# Fitting a minibinder to a Suppressor of fused domain protein

The surface covered here, on a Suppressor of fused domain protein from Kribbella, is a helix with greasy side chains in the middle and charges toward either end, flanked by loops. A 73-residue minibinder lays its beta sheet across it. Nothing is measured in a lab: structures and outcomes alike are computed.

Target sequence: MELTDHLATHLGPGTPDQRLWRFEGPEFVSFASAERFGQVLVCSVRPGQDVAARFLVTAALDLVEKGERGLDYLQIIRNNQPLLARTAITGLLAASHPYLPAEFNSADGVEIRTLIPLTDPEIFLADAYGADVLTGLFEQEGPDLLDVTRGPVFDRRSESAED

Starting binder: MTLVKTLKLKDGSELDIYRDDETGDYLIILDNGKFFEVEKEEAKDKEYLERKIREAAGDPDFDFDEDFSFLYR

The two are predicted to dock like this:
């Protein structure tokens, strides 16, 4: 199965969007990079947040191309300021897709690495306890990881960086 | 998105500026792995843009050598 067909099977019908592919799913929209260094980068967002996903995949792809290697599983890209205007998103987690079956995350030896937008308290938690602890908390609490306007998973804003 | 400009900073690192053709907003990407969005109206303010880059790069002395207003149309 070709990589594009694999993506469309899970993400919905795809169309080219400059250097990316856009996939229209029933519950979310996804943007995917071309394969580079054995990886495809994907960002899935709520309908209407297309620009955010386009920005995030483009940024991650540029960093991958400059580094000449793919992102590691559970790698976090972070900033000291919001990545997206008017959101709390300050970083990205490179991981398995949170809402698709395990079969989505690889095809024909190509890894499909999903970019999950993170807030600063979540990055802080991952730094302190490990990214696997953060992903476990996501599985337990079930936040909408596709909503770039979301707040932290534990909703304890008063306990953030001041603690 | 269209790559508008790549700048070489004094330390030899690179800064990439992309523009979203649909919205006109910008994506700024630094070699240190940091990146951020700047809305097109905010990008018209050279001092604002320089401040955002200084914060992301950790370089308090960064400035543009030239007027880059034409790059943000």

A script chooses the mutations, all in the binder. Each mutant is compared with the working design, the best so far.

## The binder's sheet and N-terminus

How does phenylalanine 36 to leucine, in the fourth strand, affect binding?

Prediction: Negatively, most likely. Phe36 only grazes the target's loop from Asn79 to Leu83, yet the mutant has no reliable docked position. Such light contact doesn't explain the loss; the ring may help support the binder's own fold.

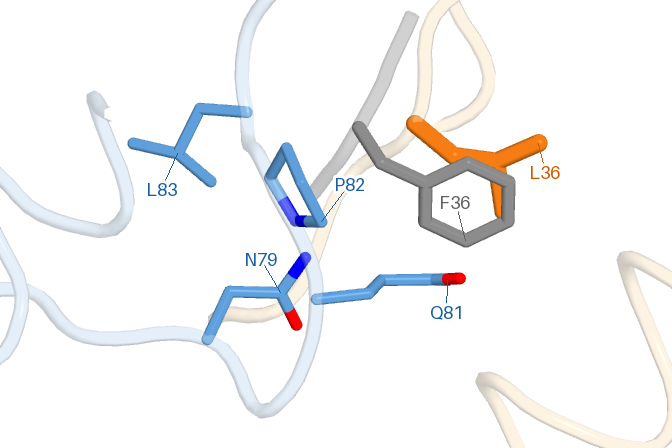
Phenylalanine 36 to leucine near the target's Asn79, Gln81, Pro82 and Leu83, with the old side chain gray, the new one orange and target residues blue. Each close-up shows one of several predicted models, with close polar atoms joined by dashes; some don't hold up in repeat predictions, and the text doesn't count them.

Do aspartate 20 to asparagine and leucine 27 to methionine, in neighboring strands, disrupt association?

Prediction: Yes, association is expected to suffer. Asp20 forms a salt bridge with the target's Arg54, while Leu27 rests on its Phe55, Thr58 and Ala59. The mutant cannot be placed with confidence. Either the lost charge or the more flexible methionine could be responsible.

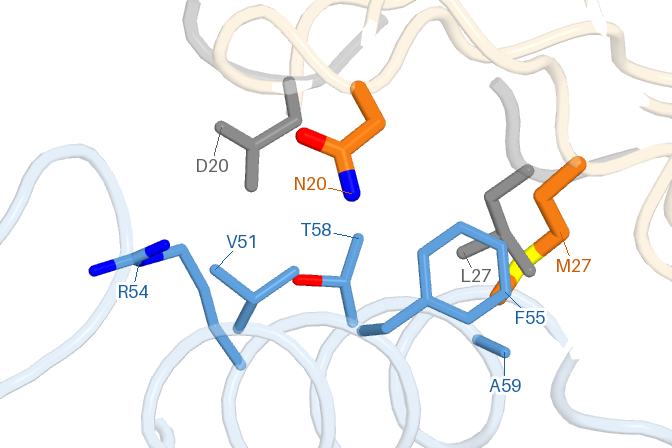
Aspartate 20 to asparagine and leucine 27 to methionine, with the target's Arg54, Phe55, Thr58 and Ala59.

Which binds more tightly, the working design or a mutant with aspartate 16 to phenylalanine and phenylalanine 35 to glutamate?

Prediction: The working design, by a wide computed margin. Asp16, in the second strand, pairs with the target's Lys66. Phe35, in the fourth, nestles among its Leu56, Ala59, Leu63, Leu83 and Leu92. No convincing complex emerges. Burying a charge in that greasy pocket is probably costly, though the salt bridge goes too.

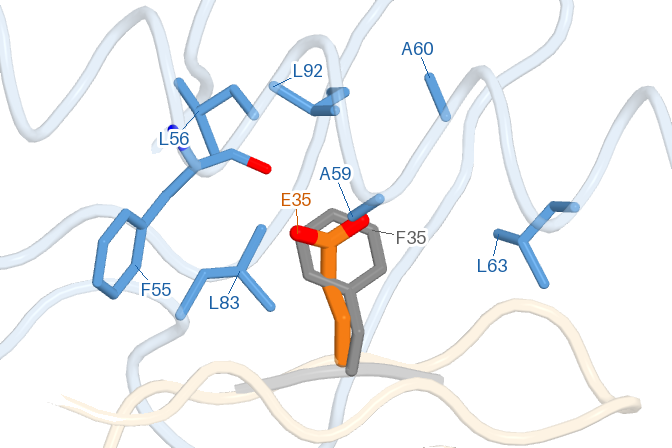
Phenylalanine 35 to glutamate, overlaid on the earlier pose, among the target's Leu56, Ala59, Leu63, Leu83 and Leu92.

True or false: methionine 1 to tryptophan strengthens binding.

Prediction: False; modelled binding gets much weaker. Met1 lies against the target's Arg54, Phe55 and Thr58, and makes a backbone hydrogen bond to its Gln18. With tryptophan, the docking becomes uncertain. A broad, rigid ring may not fit where a slender chain does.

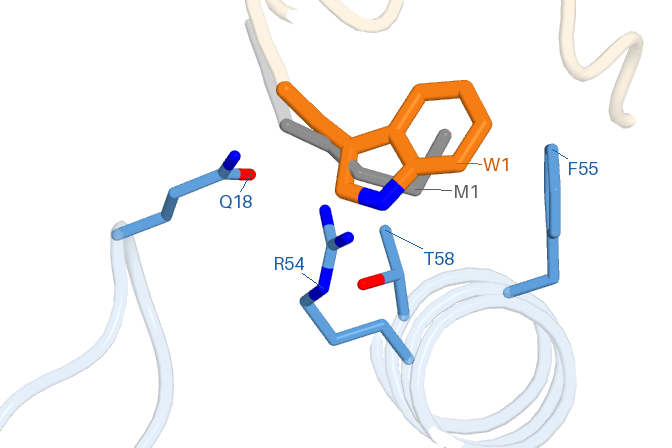
Methionine 1 to tryptophan beside the target's Gln18, Arg54, Phe55 and Thr58.

## Around the target's charged side chains

What are aspartate 16 to lysine and lysine 34 to arginine likely to do to binding?

Prediction: Likely enhance it. Asp16 pairs with the target's Lys66 but sits near its negative Asp62. Lysine reverses the arrangement, bridging to Asp62 while lying near Lys66. In the fourth strand, Arg34 keeps the contact with the target's Asn79 and adds Asn80. Either change could supply the gain, and both enter the working design.

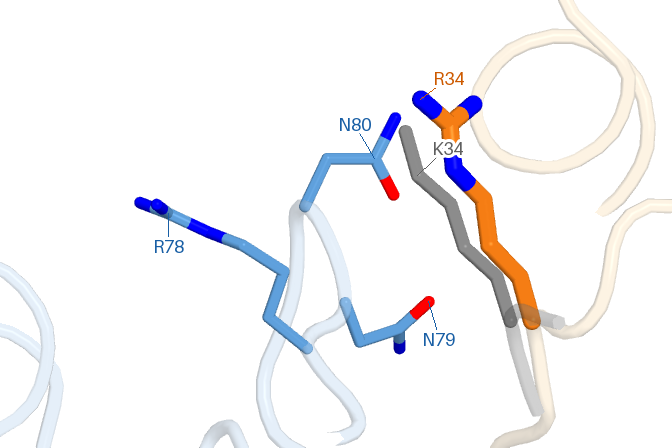
Lysine 34 to arginine beside the target's Arg78, Asn79 and Asn80.

Does aspartate 20 to alanine make the association less stable?

Prediction: Yes, the modelled association is less stable. Alanine still touches the target's Phe55 but cannot form the salt bridge to its Arg54. With no second mutation involved, this suggests the negative charge matters.

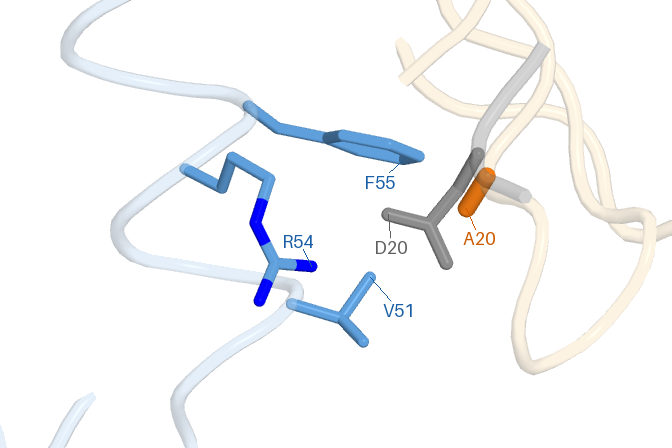
Aspartate 20 to alanine near the target's Val51, Arg54 and Phe55.

How would you describe the impact of two loop mutations, glutamate 22 to leucine and glutamate 39 to aspartate?

Prediction: Strongly negative, most likely. Glu22 pairs with the target's Arg54, and Glu39 with its Arg86. The mutant has no dependable placement. Leucine removes one charge and aspartate shortens the reach of the other, so both salt bridges may suffer.

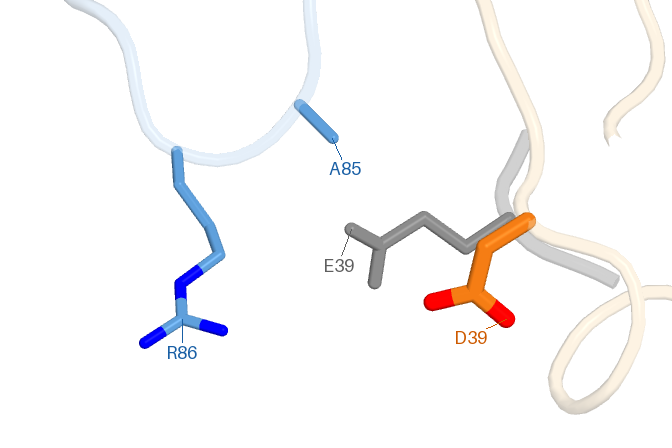
Glutamate 39 to aspartate beside the target's Ala85 and Arg86.

Do aspartate 20 to leucine and phenylalanine 35 to tryptophan disrupt association?

Prediction: Yes, the expected disruption is severe. No trustworthy pose remains. Leucine cannot replace Asp20's salt bridge to the target's Arg54, and tryptophan may crowd the pocket that holds Phe35. This mutant cannot separate the two effects.

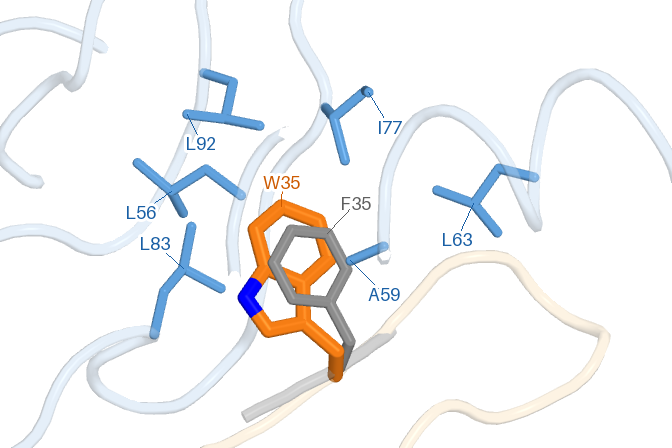
Phenylalanine 35 to tryptophan, overlaid on the earlier pose, with the target's Leu56, Ala59, Leu63, Ile77, Leu83 and Leu92.

## Along the target's long loop and beside Phe55

Which binds more tightly, the working design or its glutamate 55 to isoleucine mutant?

Prediction: The mutant is expected to. This position in the binder's helix keeps its backbone hydrogen bond to the target's Asn80, and isoleucine adds packing against Gln81. A nonpolar side chain apparently covers this loop better. Ile55 is carried forward.

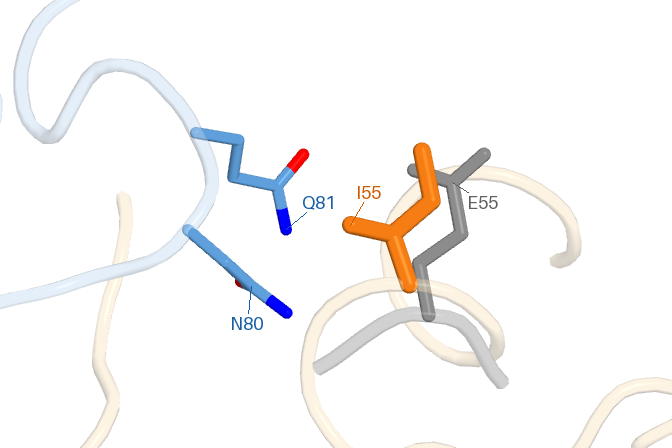
Glutamate 55 to isoleucine beside the target's Asn80 and Gln81.

True or false: arginine 34 to asparagine with phenylalanine 36 to aspartate strengthens binding.

Prediction: False; computed binding falls sharply. Arg34 lies along the target's Asn79 and Asn80, while Phe36 skims its Gln81, Pro82 and Leu83. The mutant finds no clear docking site. Both side chains shrink, and the result fits the earlier hint that position 36 needs its ring, without isolating it.

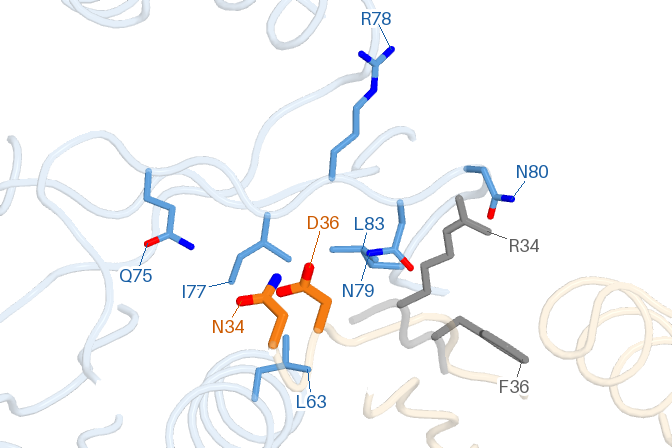
Arginine 34 to asparagine and phenylalanine 36 to aspartate, overlaid on the earlier pose, near the target's Arg78, Asn79, Asn80 and Leu83.

What is aspartate 25 to phenylalanine, in the third strand, likely to do to binding?

Prediction: Likely diminish it. Asp25 brushes the target's Phe55, whereas the new ring brushes its Val51 instead. The binder's Glu37 gains contact with the target's Leu84. These small shifts offer no clear reason for the decline.

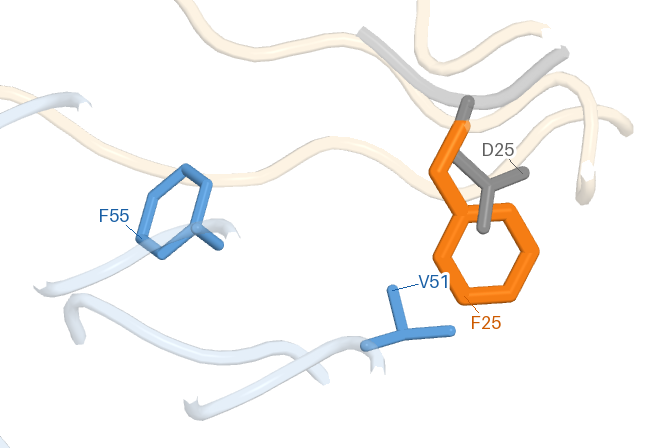
Aspartate 25 to phenylalanine near the target's Val51 and Phe55.

Do aspartate 25 to valine and glutamate 37 to leucine make the association less stable?

Prediction: Yes, stability is expected to drop. Val25 sits more firmly on the target's Phe55. Leu37, in the fourth strand, keeps the backbone pairing with the target's Leu83 and adds contact with Leu84, but loses the hydrogen bond to Ala85's backbone. Extra packing may not repay that loss, though removing Asp25 could also hurt.

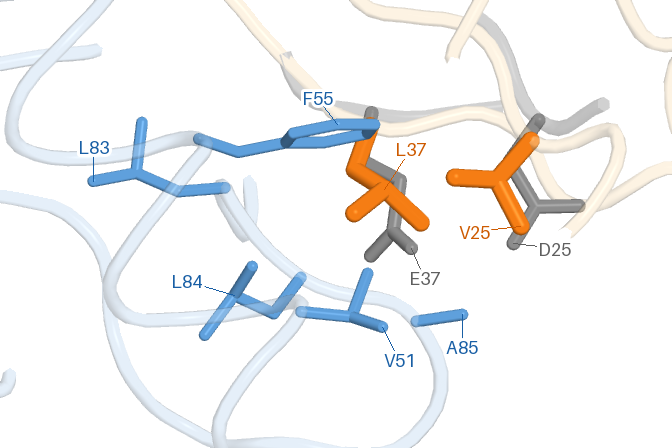
Aspartate 25 to valine and glutamate 37 to leucine, with the target's Val51, Phe55, Leu83, Leu84 and Ala85.

How does lysine 52 to methionine, in the binder's helix, affect binding?

Prediction: Very negatively, most likely. Lys52 lies against the target's Gln81 and hydrogen-bonds to it through both backbone and side chain. Methionine retains only the backbone bond. It has a similar shape but lacks the amino tip, which appears to be important.

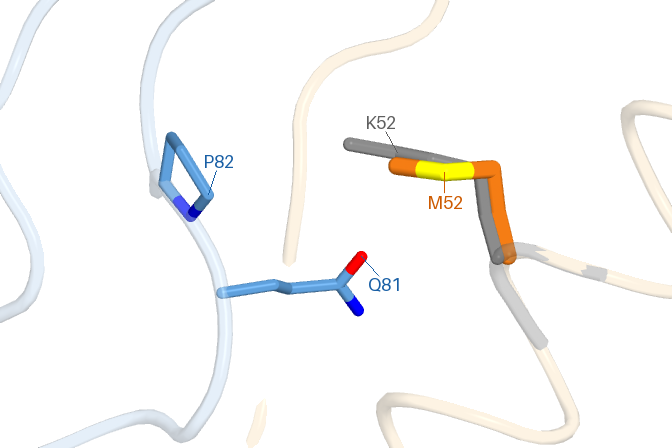
Lysine 52 to methionine beside the target's Gln81 and Pro82.

## The rim of the interface and the central pocket

Do threonine 23 to valine and glutamate 37 to glutamine disrupt association?

Prediction: No, modelled association is promoted. Val23, in a loop, touches the target's Val51 as threonine does. Gln37 preserves glutamate's contacts, including the hydrogen bond to the target's Ala85 backbone, and the binder's Asp21 now leans on the target's Gln18. A greasier partner for Val51 or the removal of a charge could help, but the contacts don't say which. Both mutations are kept.

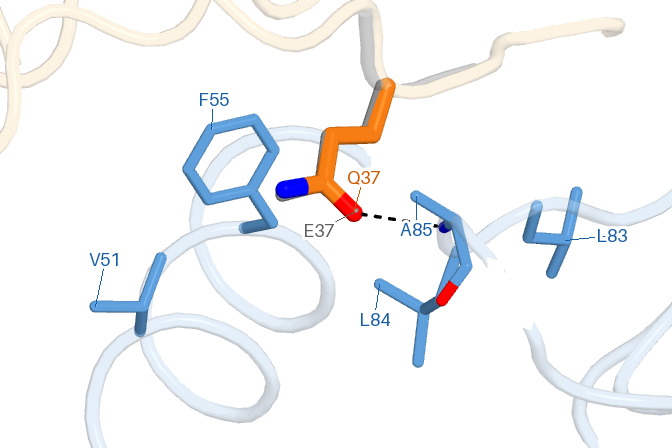
Glutamate 37 to glutamine with the target's Phe55, Leu83, Leu84 and Ala85.

Which binds more tightly, the working design or a mutant with phenylalanine 35 to tryptophan alone?

Prediction: The working design is expected to. Tryptophan keeps the backbone hydrogen bond to the target's Asn79 and still meets Leu56, Ala59 and Leu83, but loses Leu63. The binder's Phe36 gains contact with the target's Gln81. Even so, the larger ring seems a poorer fit for the pocket.

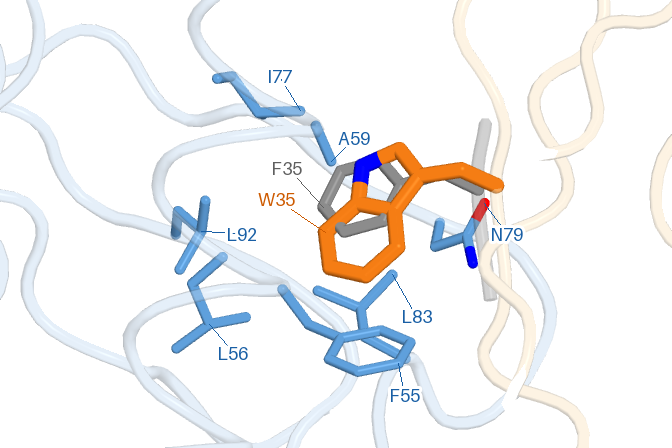
Phenylalanine 35 to tryptophan among the target's Leu56, Ala59, Ile77, Leu83 and Leu92.

True or false: alanine 57 to leucine, in the binder's helix, strengthens binding.

Prediction: True, computed binding improves. Neither residue makes lasting contact with the target, so the effect is presumably indirect, perhaps through firmer packing within the binder. Elsewhere, the binder's Tyr18 settles on the target's Thr58 and Phe36 on its Gln81, while Glu22 is no longer near the target's like-charged Asp17. Leu57 joins the working design.

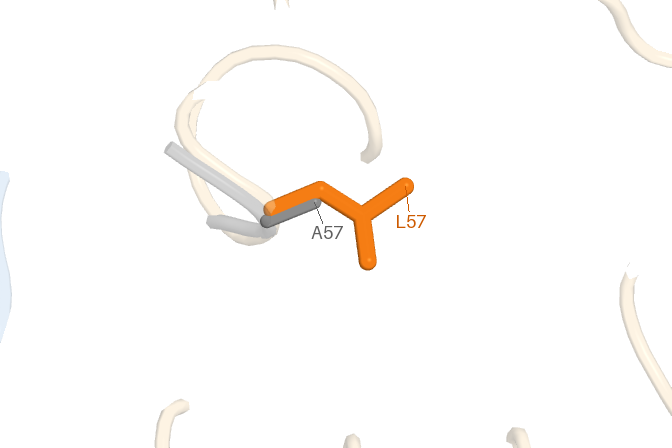
Alanine 57 to leucine, with no target residue close enough to draw.

What are aspartate 20 to glutamate and glutamate 39 to arginine likely to do to binding?

Prediction: Likely weaken it. Glu20 keeps the salt bridge to the target's Arg54 and also reaches its Val51. Arg39 turns an attraction to the target's Arg86 into a meeting of positive charges. That reversal is the likelier cause, though contacts also shift at the binder's Asp21 and Asp25.

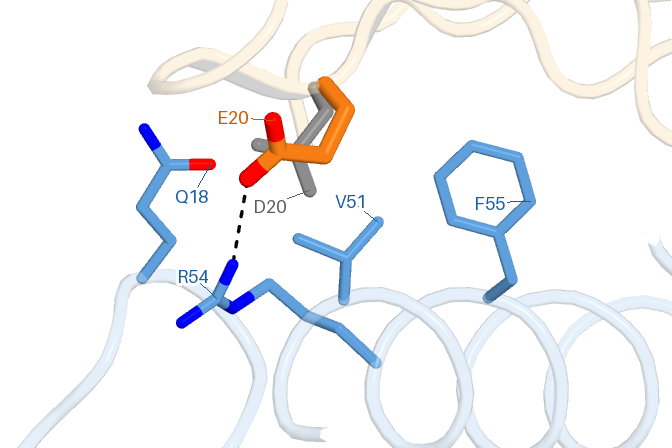
Aspartate 20 to glutamate with the target's Gln18, Val51, Arg54 and Phe55.

Does lysine 52 to tyrosine make the association less stable?

Prediction: Yes, it is expected to be less stable. Like methionine, tyrosine keeps only the backbone bond to the target's Gln81, losing the side-chain bond and the packing. Its hydroxyl apparently cannot stand in for lysine's flexible, charged tip.

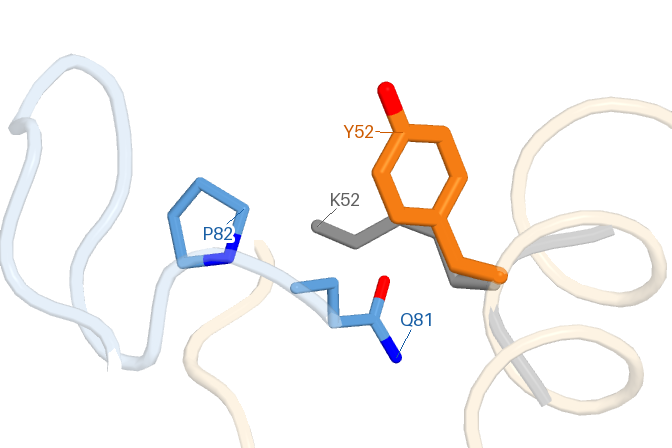
Lysine 52 to tyrosine beside the target's Gln81 and Pro82.

## What this surface asks of a binder

The best design carries Lys16, Val23, Arg34, Gln37, Ile55 and Leu57. Its predicted binding is far better than the starting design's, and its interface is modelled with confidence.

Final binder: MTLVKTLKLKDGSELKIYRDDEVGDYLIILDNGRFFQVEKEEAKDKEYLERKIRIALGDPDFDFDEDFSFLYR

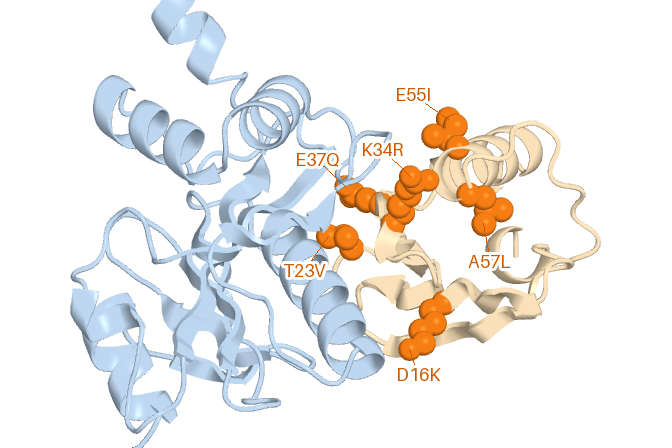
The final complex, with the target pale blue, the binder pale orange and side chains that differ from the start as orange spheres.

At the center, the predictions favor close-fitting nonpolar side chains: binder Met1, Leu27 and Ile29 along the target's helix, and Phe35 against its Ala59, Leu63 and Leu83. Around them they favor complementary charges. The binder's Asp20 and Glu22 face Arg54, Glu39 faces Arg86, Asp31 faces Lys66, and Lys16 faces Asp62.

Along the target's long loop, the predictions favor Lys52 and nonpolar Ile55 against Gln81, an aromatic ring at binder position 36, and a side chain at 37 that can hydrogen-bond to Ala85's backbone. Leucine at 57 appears to help from outside the interface. Lys16, Arg34, Val23 and Gln37 arrive in pairs, so their individual worth is unknown.

The predictions argue against tryptophan at binder positions 1 or 35, phenylalanine at 25, removing the charge at 20, and replacing Lys52. With less certainty, since those mutants carry second changes, they also discourage a charge in the Phe35 pocket and a positive side chain facing the target's Arg86.